# Antibody Fv designs against a Methanomethylovorans RNA-binding protein

Target, an RNA-binding protein from Methanomethylovorans (possibly a single domain): MMEKFIADEMLGRTVSIYCGGIATFKGTVRKCEDGFVQLEITQGRYTSIAINKIITITALTGMAKNC

Starting Fv, with heavy chain (HC) and light chain (LC) each numbered sequentially: VH: EVQLQQSGAELVKPGASVKLSCTASGFTISSNSMHWVKQRPEQGLEWIGRINLARGRIKYDPKFQGKATITADTSSNSAYLQLSSLTSEDTAVYYCSRDNNGGALDYWGQGTLVTVSA VL: DIQMTQSPSSLSASLGGKVTITCKASQDIYDNLAWYQHKPGKGPRLLIHYANRLQPGIPSRFSGSGSGRDYSFSISNLEPEDIATYYCLQDLRSWTFGGGTKLEIK

All structures and effects on binding described here were computed by structure prediction, not measured.

## Loops of both chains

There was reason to expect that HC T28->S + HC L53->P + HC R55->I + LC S94->I would weaken binding relative to the starting design. In CDR-H2, HC R55 had lain against target F36 and S48 and hydrogen-bonded to S48, whereas isoleucine kept only the F36 contact. The other changed positions made little or no contact, although proline could have strained the loop. No single change could be blamed.

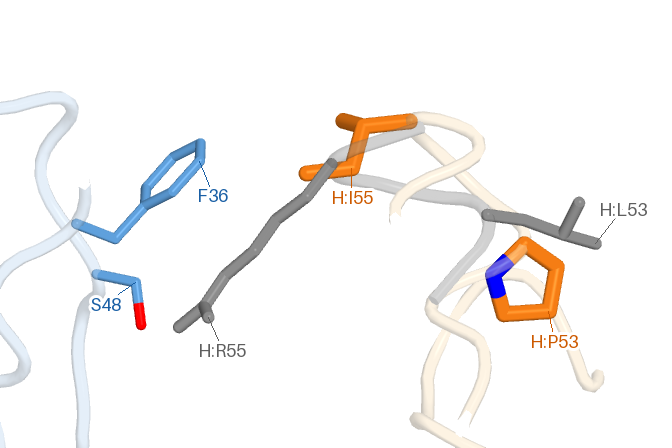
HC R55->I and HC L53->P with target F36 and S48, showing old side chains in gray, new ones in orange and target residues in blue. The close-ups each come from a single predicted structure, whose polar contacts are dashed; some don't hold up in repeat predictions, and the text doesn't count them.

Modeling suggested that, upon HC R57->M + LC R53->G + LC D91->N + LC S94->P, the binder lost much of its affinity. The mutant could not be placed reliably on the target. HC R57, LC R53 and LC D91 had formed salt bridges with target D34, E40 and K31, respectively, and removing those charges together was a plausible cause.

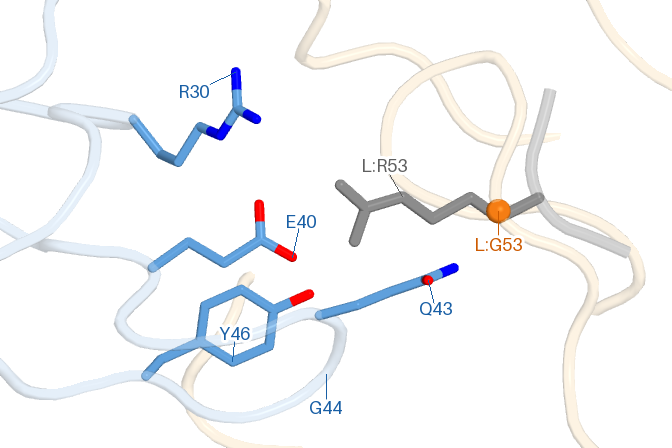
LC R53->G with target R30, E40, Q43, G44 and Y46.

Incorporating HC R55->K + HC N101->G + LC N32->K + LC Y50->G was predicted to reduce affinity sharply, and the binding geometry became uncertain. LC N32 had hydrogen-bonded to target K31 and the backbone of R30, while LC Y50 had rested against R30. Lysine at LC 32 may have been repelled by this basic patch, though its effect was not isolated.

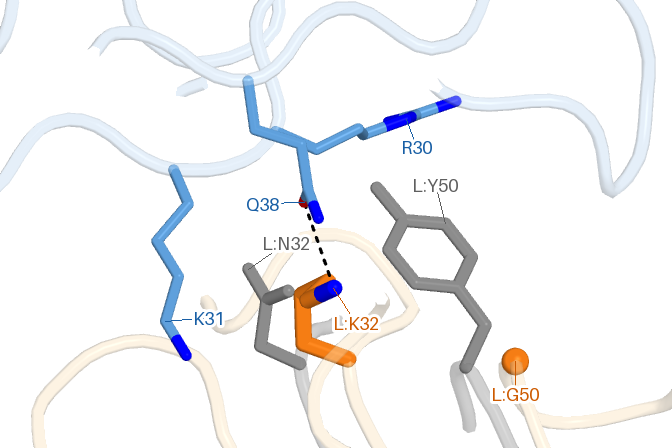
LC N32->K and LC Y50->G with target R30, K31 and Q38.

Given HC R55->L + LC Y30->F + LC D31->T + LC Y50->K, the model expected improved binding. HC L55 kept the contact with target F36, a suitable partner for a nonpolar side chain, without the hydrogen bond to S48. LC F30 still covered target L11, LC T31 grazed target R30, and LC K50 leaned on target Y46 instead of R30. Target D34 also switched a salt bridge from HC R50 to HC K59. The credit could not be divided, and all four changes were carried forward as the best design so far.

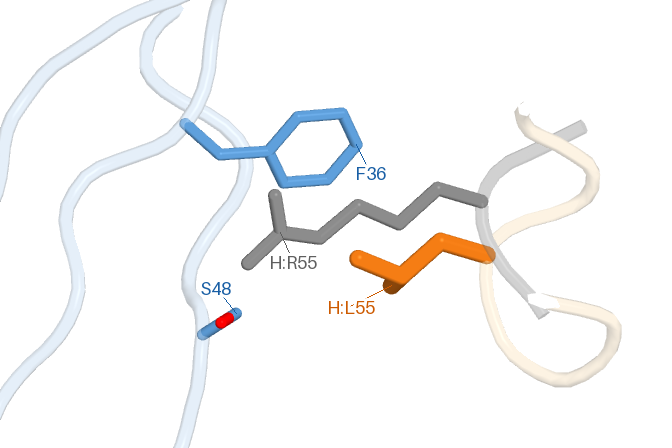
HC R55->L with target F36 and S48.

## CDR-L1, CDR-H3 and neighboring loops

Tried LC F30->L; binding dropped steeply, per the model. Both side chains touched target L11, so the contacts alone did not explain the loss. A flat aromatic ring may have covered this hydrophobic spot better than the smaller, branched leucine.

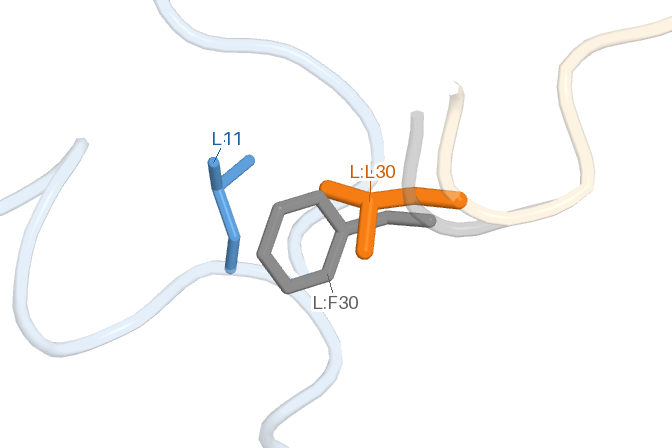
LC F30->L with target L11.

The predicted effect of HC G102->T on binding was negative. This CDR-H3 glycine had hydrogen-bonded through its backbone to target K31. Threonine kept that bond, added one to target Q38 and touched Y46, but HC N101 lost its own bond to Q38 and HC R57 left target F36. The added bulk apparently unsettled neighboring interactions.

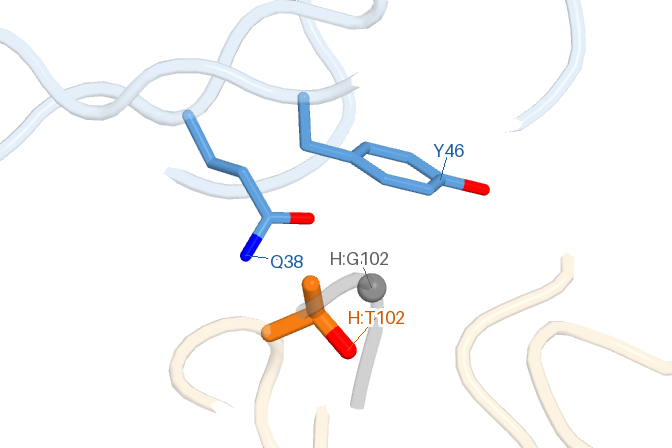
HC G102->T with target Q38 and Y46.

There was reason to expect that HC N101->M would make binding much weaker. The backbone hydrogen bond from HC 101 to target Q38 disappeared, methionine only brushed Q38 and S48, and HC R57 came off target F36. Since the lost bond involved the backbone, asparagine may have helped by holding the loop in shape.

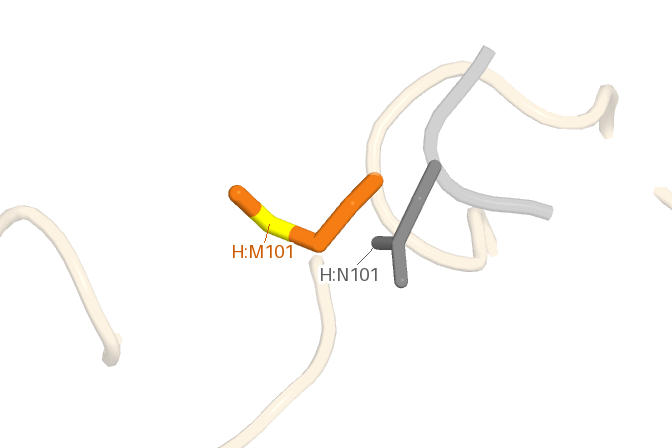
HC N101->M, with the old binder laid onto the new pose and no target residue near enough to draw.

Modeling suggested that HC G103->K cost the binder a great deal of affinity. Glycine had sat just within reach of target K31, while lysine found no stable partner, and the bond from HC N101 to target Q38 was lost. A long, positive side chain probably fitted poorly so near another lysine.

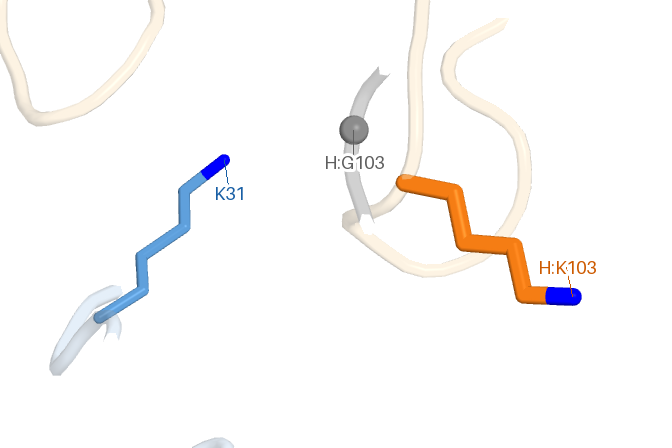
HC G103->K with target K31.

Incorporating HC R50->S + HC L55->Y + LC N32->L + LC R93->Y was expected to cut affinity severely. No dependable complex emerged. The mutant removed arginines near acidic target D34 and E33, enlarged the residue facing F36, and replaced the amide that had bonded to the target R30 backbone. Any of these could have contributed.

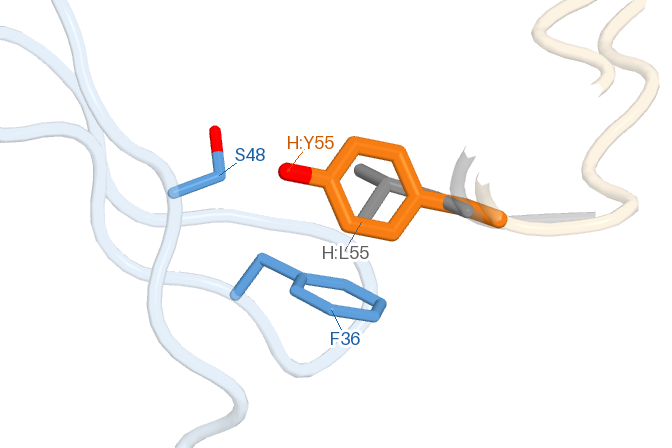
HC L55->Y with target F36 and S48, the mutant laid onto the earlier design's pose.

Given HC G102->A, the model expected diminished binding. Alanine touched target Y46, but target K31 lost both its hydrogen bond to the HC 102 backbone and its salt bridge with LC D91. With threonine also disfavored, this position seemed to need glycine's small size or backbone freedom.

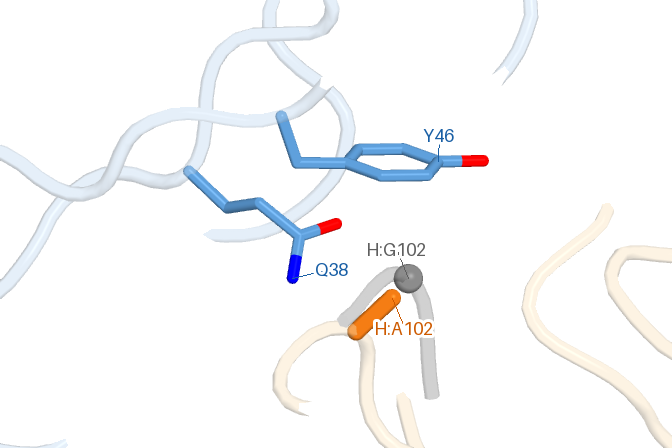
HC G102->A with target Q38 and Y46.

Tried HC N101->R + HC G103->L + LC N32->S + LC R93->W; predicted binding fell heavily, and the model settled on no clear arrangement. The changes put bulk into CDR-H3 near target Q38 and K31, shortened the LC residue reaching the target R30 backbone, and removed a positive charge beside target E33. The loss was consistent with the earlier single changes at HC 101 and 103, though it could not be assigned to them.

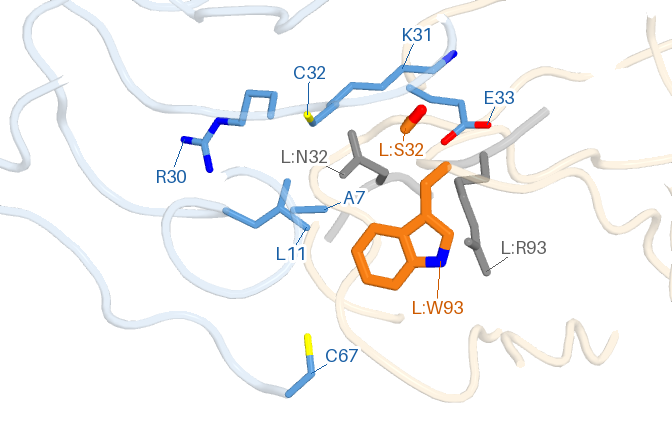
LC R93->W and LC N32->S with target A7, L11, R30, K31, C32, E33 and C67.

## Around target F36, Y46 and D34

The computed effect of HC L55->S was strongly negative. Leucine had packed against target F36, while serine made no lasting contact. A short polar side chain presumably left the ring uncovered, which pointed to the value of nonpolar packing here.

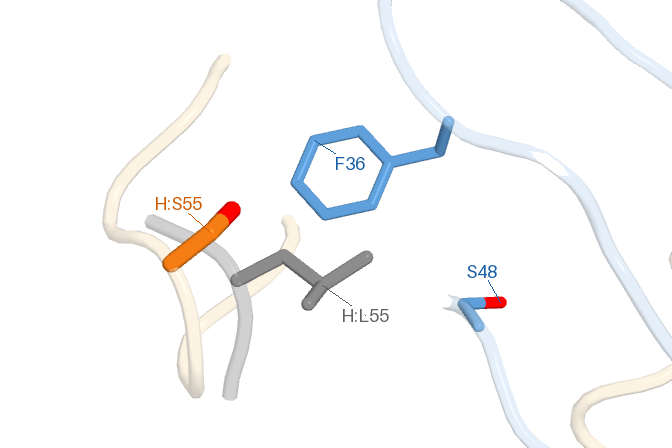
HC L55->S with target F36 and S48.

There was reason to expect that LC K50->Q would leave binding about the same. In CDR-L2, lysine had lain against target Y46, whereas glutamine only skimmed Y46 and R30. Neither the charge nor that packing seemed essential. Lysine stayed in the best design so far.

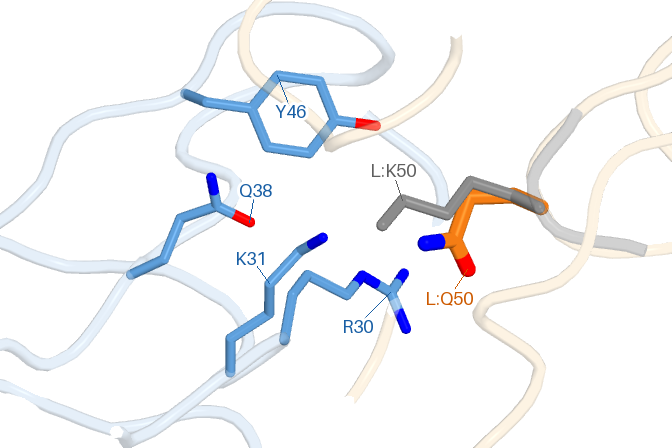
LC K50->Q with target R30, K31, Q38 and Y46.

Modeling suggested that, upon HC S33->A, the binder gained affinity. Neither residue at this CDR-H1 position touched the target consistently, so contacts offered no explanation. An indirect effect on the adjacent loops was possible. The mutant became the best design so far.

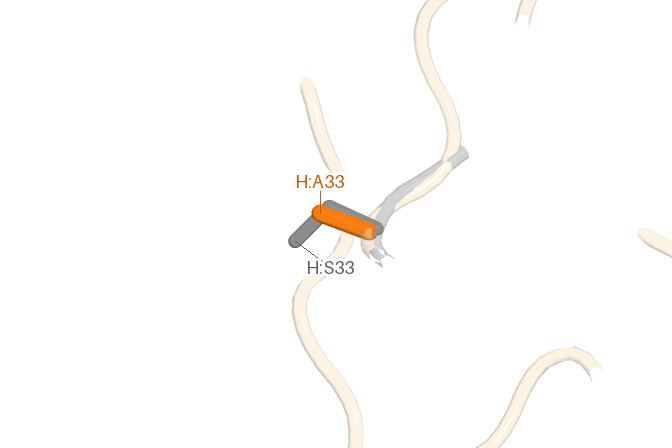
HC S33->A, with no target residue near enough to draw.

Incorporating HC N101->W was predicted to reduce affinity greatly. Asparagine had made its backbone bond to target Q38 and, in this background, also touched Y46. Tryptophan gave up both and met target F36, while HC R57 lost F36 and HC L55 lost target S48. Like methionine, a larger nonpolar residue appeared to disturb the fit.

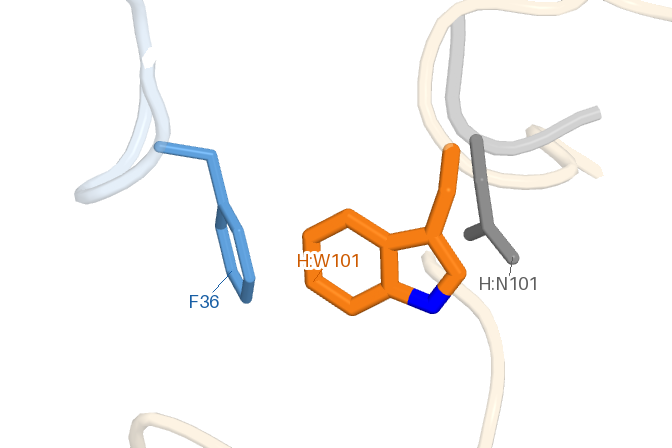
HC N101->W with target F36, the old binder laid onto the new pose.

Given HC L55->F + HC R57->Y + HC N100->D + LC D91->E, the model expected greatly diminished binding. HC F55 kept leucine's contacts with target F36 and S48, but HC Y57 bonded to target D34 and no longer touched F36. HC D100 lost a faint contact with target Y46. LC E91 lacked the salt bridge to target K31 despite retaining the charge, suggesting that length mattered, and LC L92 slipped off target L11. The individual costs remained unresolved.

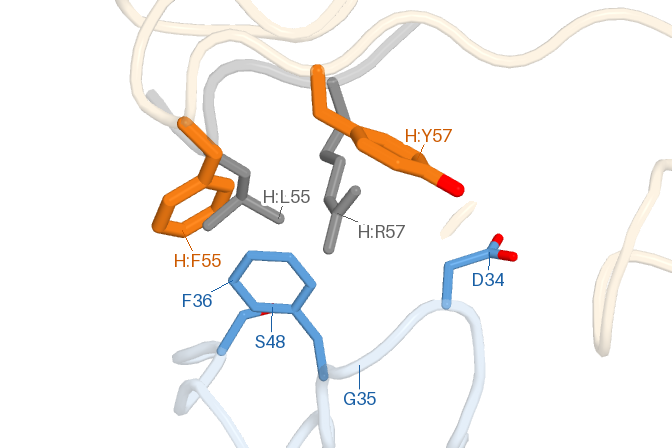
HC L55->F and HC R57->Y with target D34, G35, F36 and S48.

Tried HC K59->N + HC N101->S + LC F30->N + LC D91->S; binding declined markedly, per the model. HC N59 traded salt bridges with target E33 and D34 for a hydrogen bond to D34, and LC S91 lost the salt bridge to target K31. HC S101 kept the bond to target Q38 but left Y46. LC N30 still touched target L11 and bonded to the V29 backbone. The new hydrogen bonds apparently could not make up for the lost charges and aromatic ring.

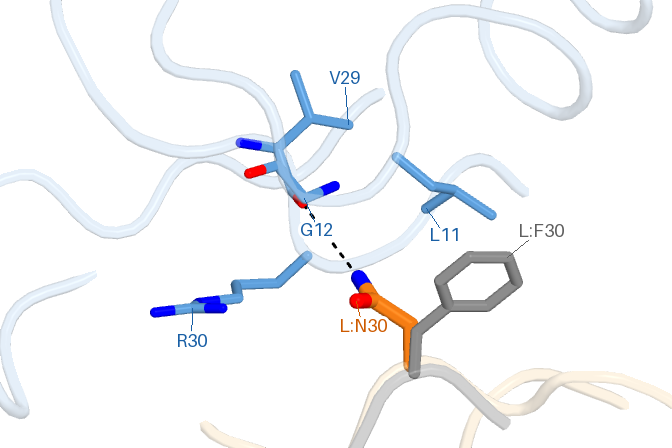
LC F30->N with target L11, G12, V29 and R30.

The predicted effect of HC R57->L was positive. Arginine had hydrogen-bonded to the target D34 backbone and touched F36. Leucine kept only the F36 contact, while HC R50 regained its salt bridge with D34. Leucine probably suited the ring better and eased the crowding of positive charges near D34. This change was kept.

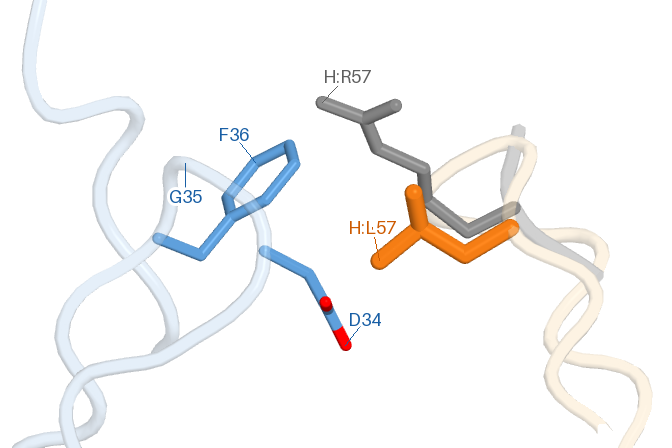
HC R57->L with target D34, G35 and F36.

## What this target wants from a binder

The best design overall carried HC S33->A + HC R55->L + HC R57->L + LC Y30->F + LC D31->T + LC Y50->K. It was predicted to bind far better than the start, with a confidently modeled interface.

Final sequence: VH: EVQLQQSGAELVKPGASVKLSCTASGFTISSNAMHWVKQRPEQGLEWIGRINLALGLIKYDPKFQGKATITADTSSNSAYLQLSSLTSEDTAVYYCSRDNNGGALDYWGQGTLVTVSA VL: DIQMTQSPSSLSASLGGKVTITCKASQDIFTNLAWYQHKPGKGPRLLIHKANRLQPGIPSRFSGSGSGRDYSFSISNLEPEDIATYYCLQDLRSWTFGGGTKLEIK

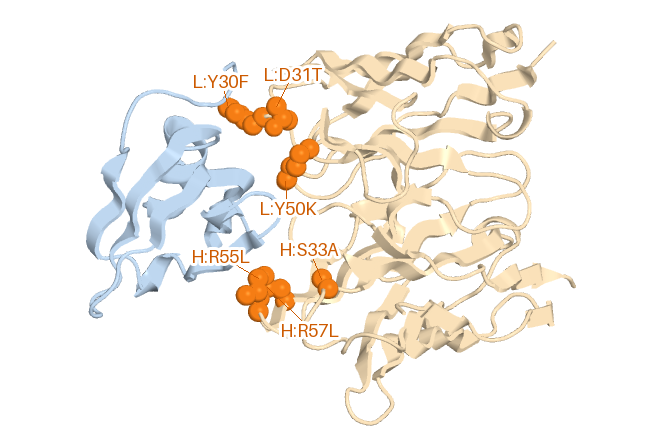
The final complex, with the target pale blue, the binder pale orange and side chains that differ from the start as orange spheres.

The predictions favored nonpolar cover for two target spots: leucines at HC 55 and 57 against F36, and an aromatic ring at LC 30, alongside LC L92, against L11. Complementary charges surrounded these contacts, with HC R50 and K59 at target D34, HC K59 and LC R93 at E33, LC D91 at K31, and LC R53 at E40. LC N32 held the target R30 backbone. These polar residues were changed only in combinations, so their individual worth was less certain.

In CDR-H3, the predictions favored HC N101, G102 and G103, a compact stretch whose backbone bonded to target Q38 and K31. Alanine was preferred to serine at HC 33, and LC 50 accepted lysine or glutamine. The changes to avoid, by these predictions, were added bulk at HC 101 to 103, serine at HC 55, loss of the ring at LC 30, and removal of several salt bridges at once.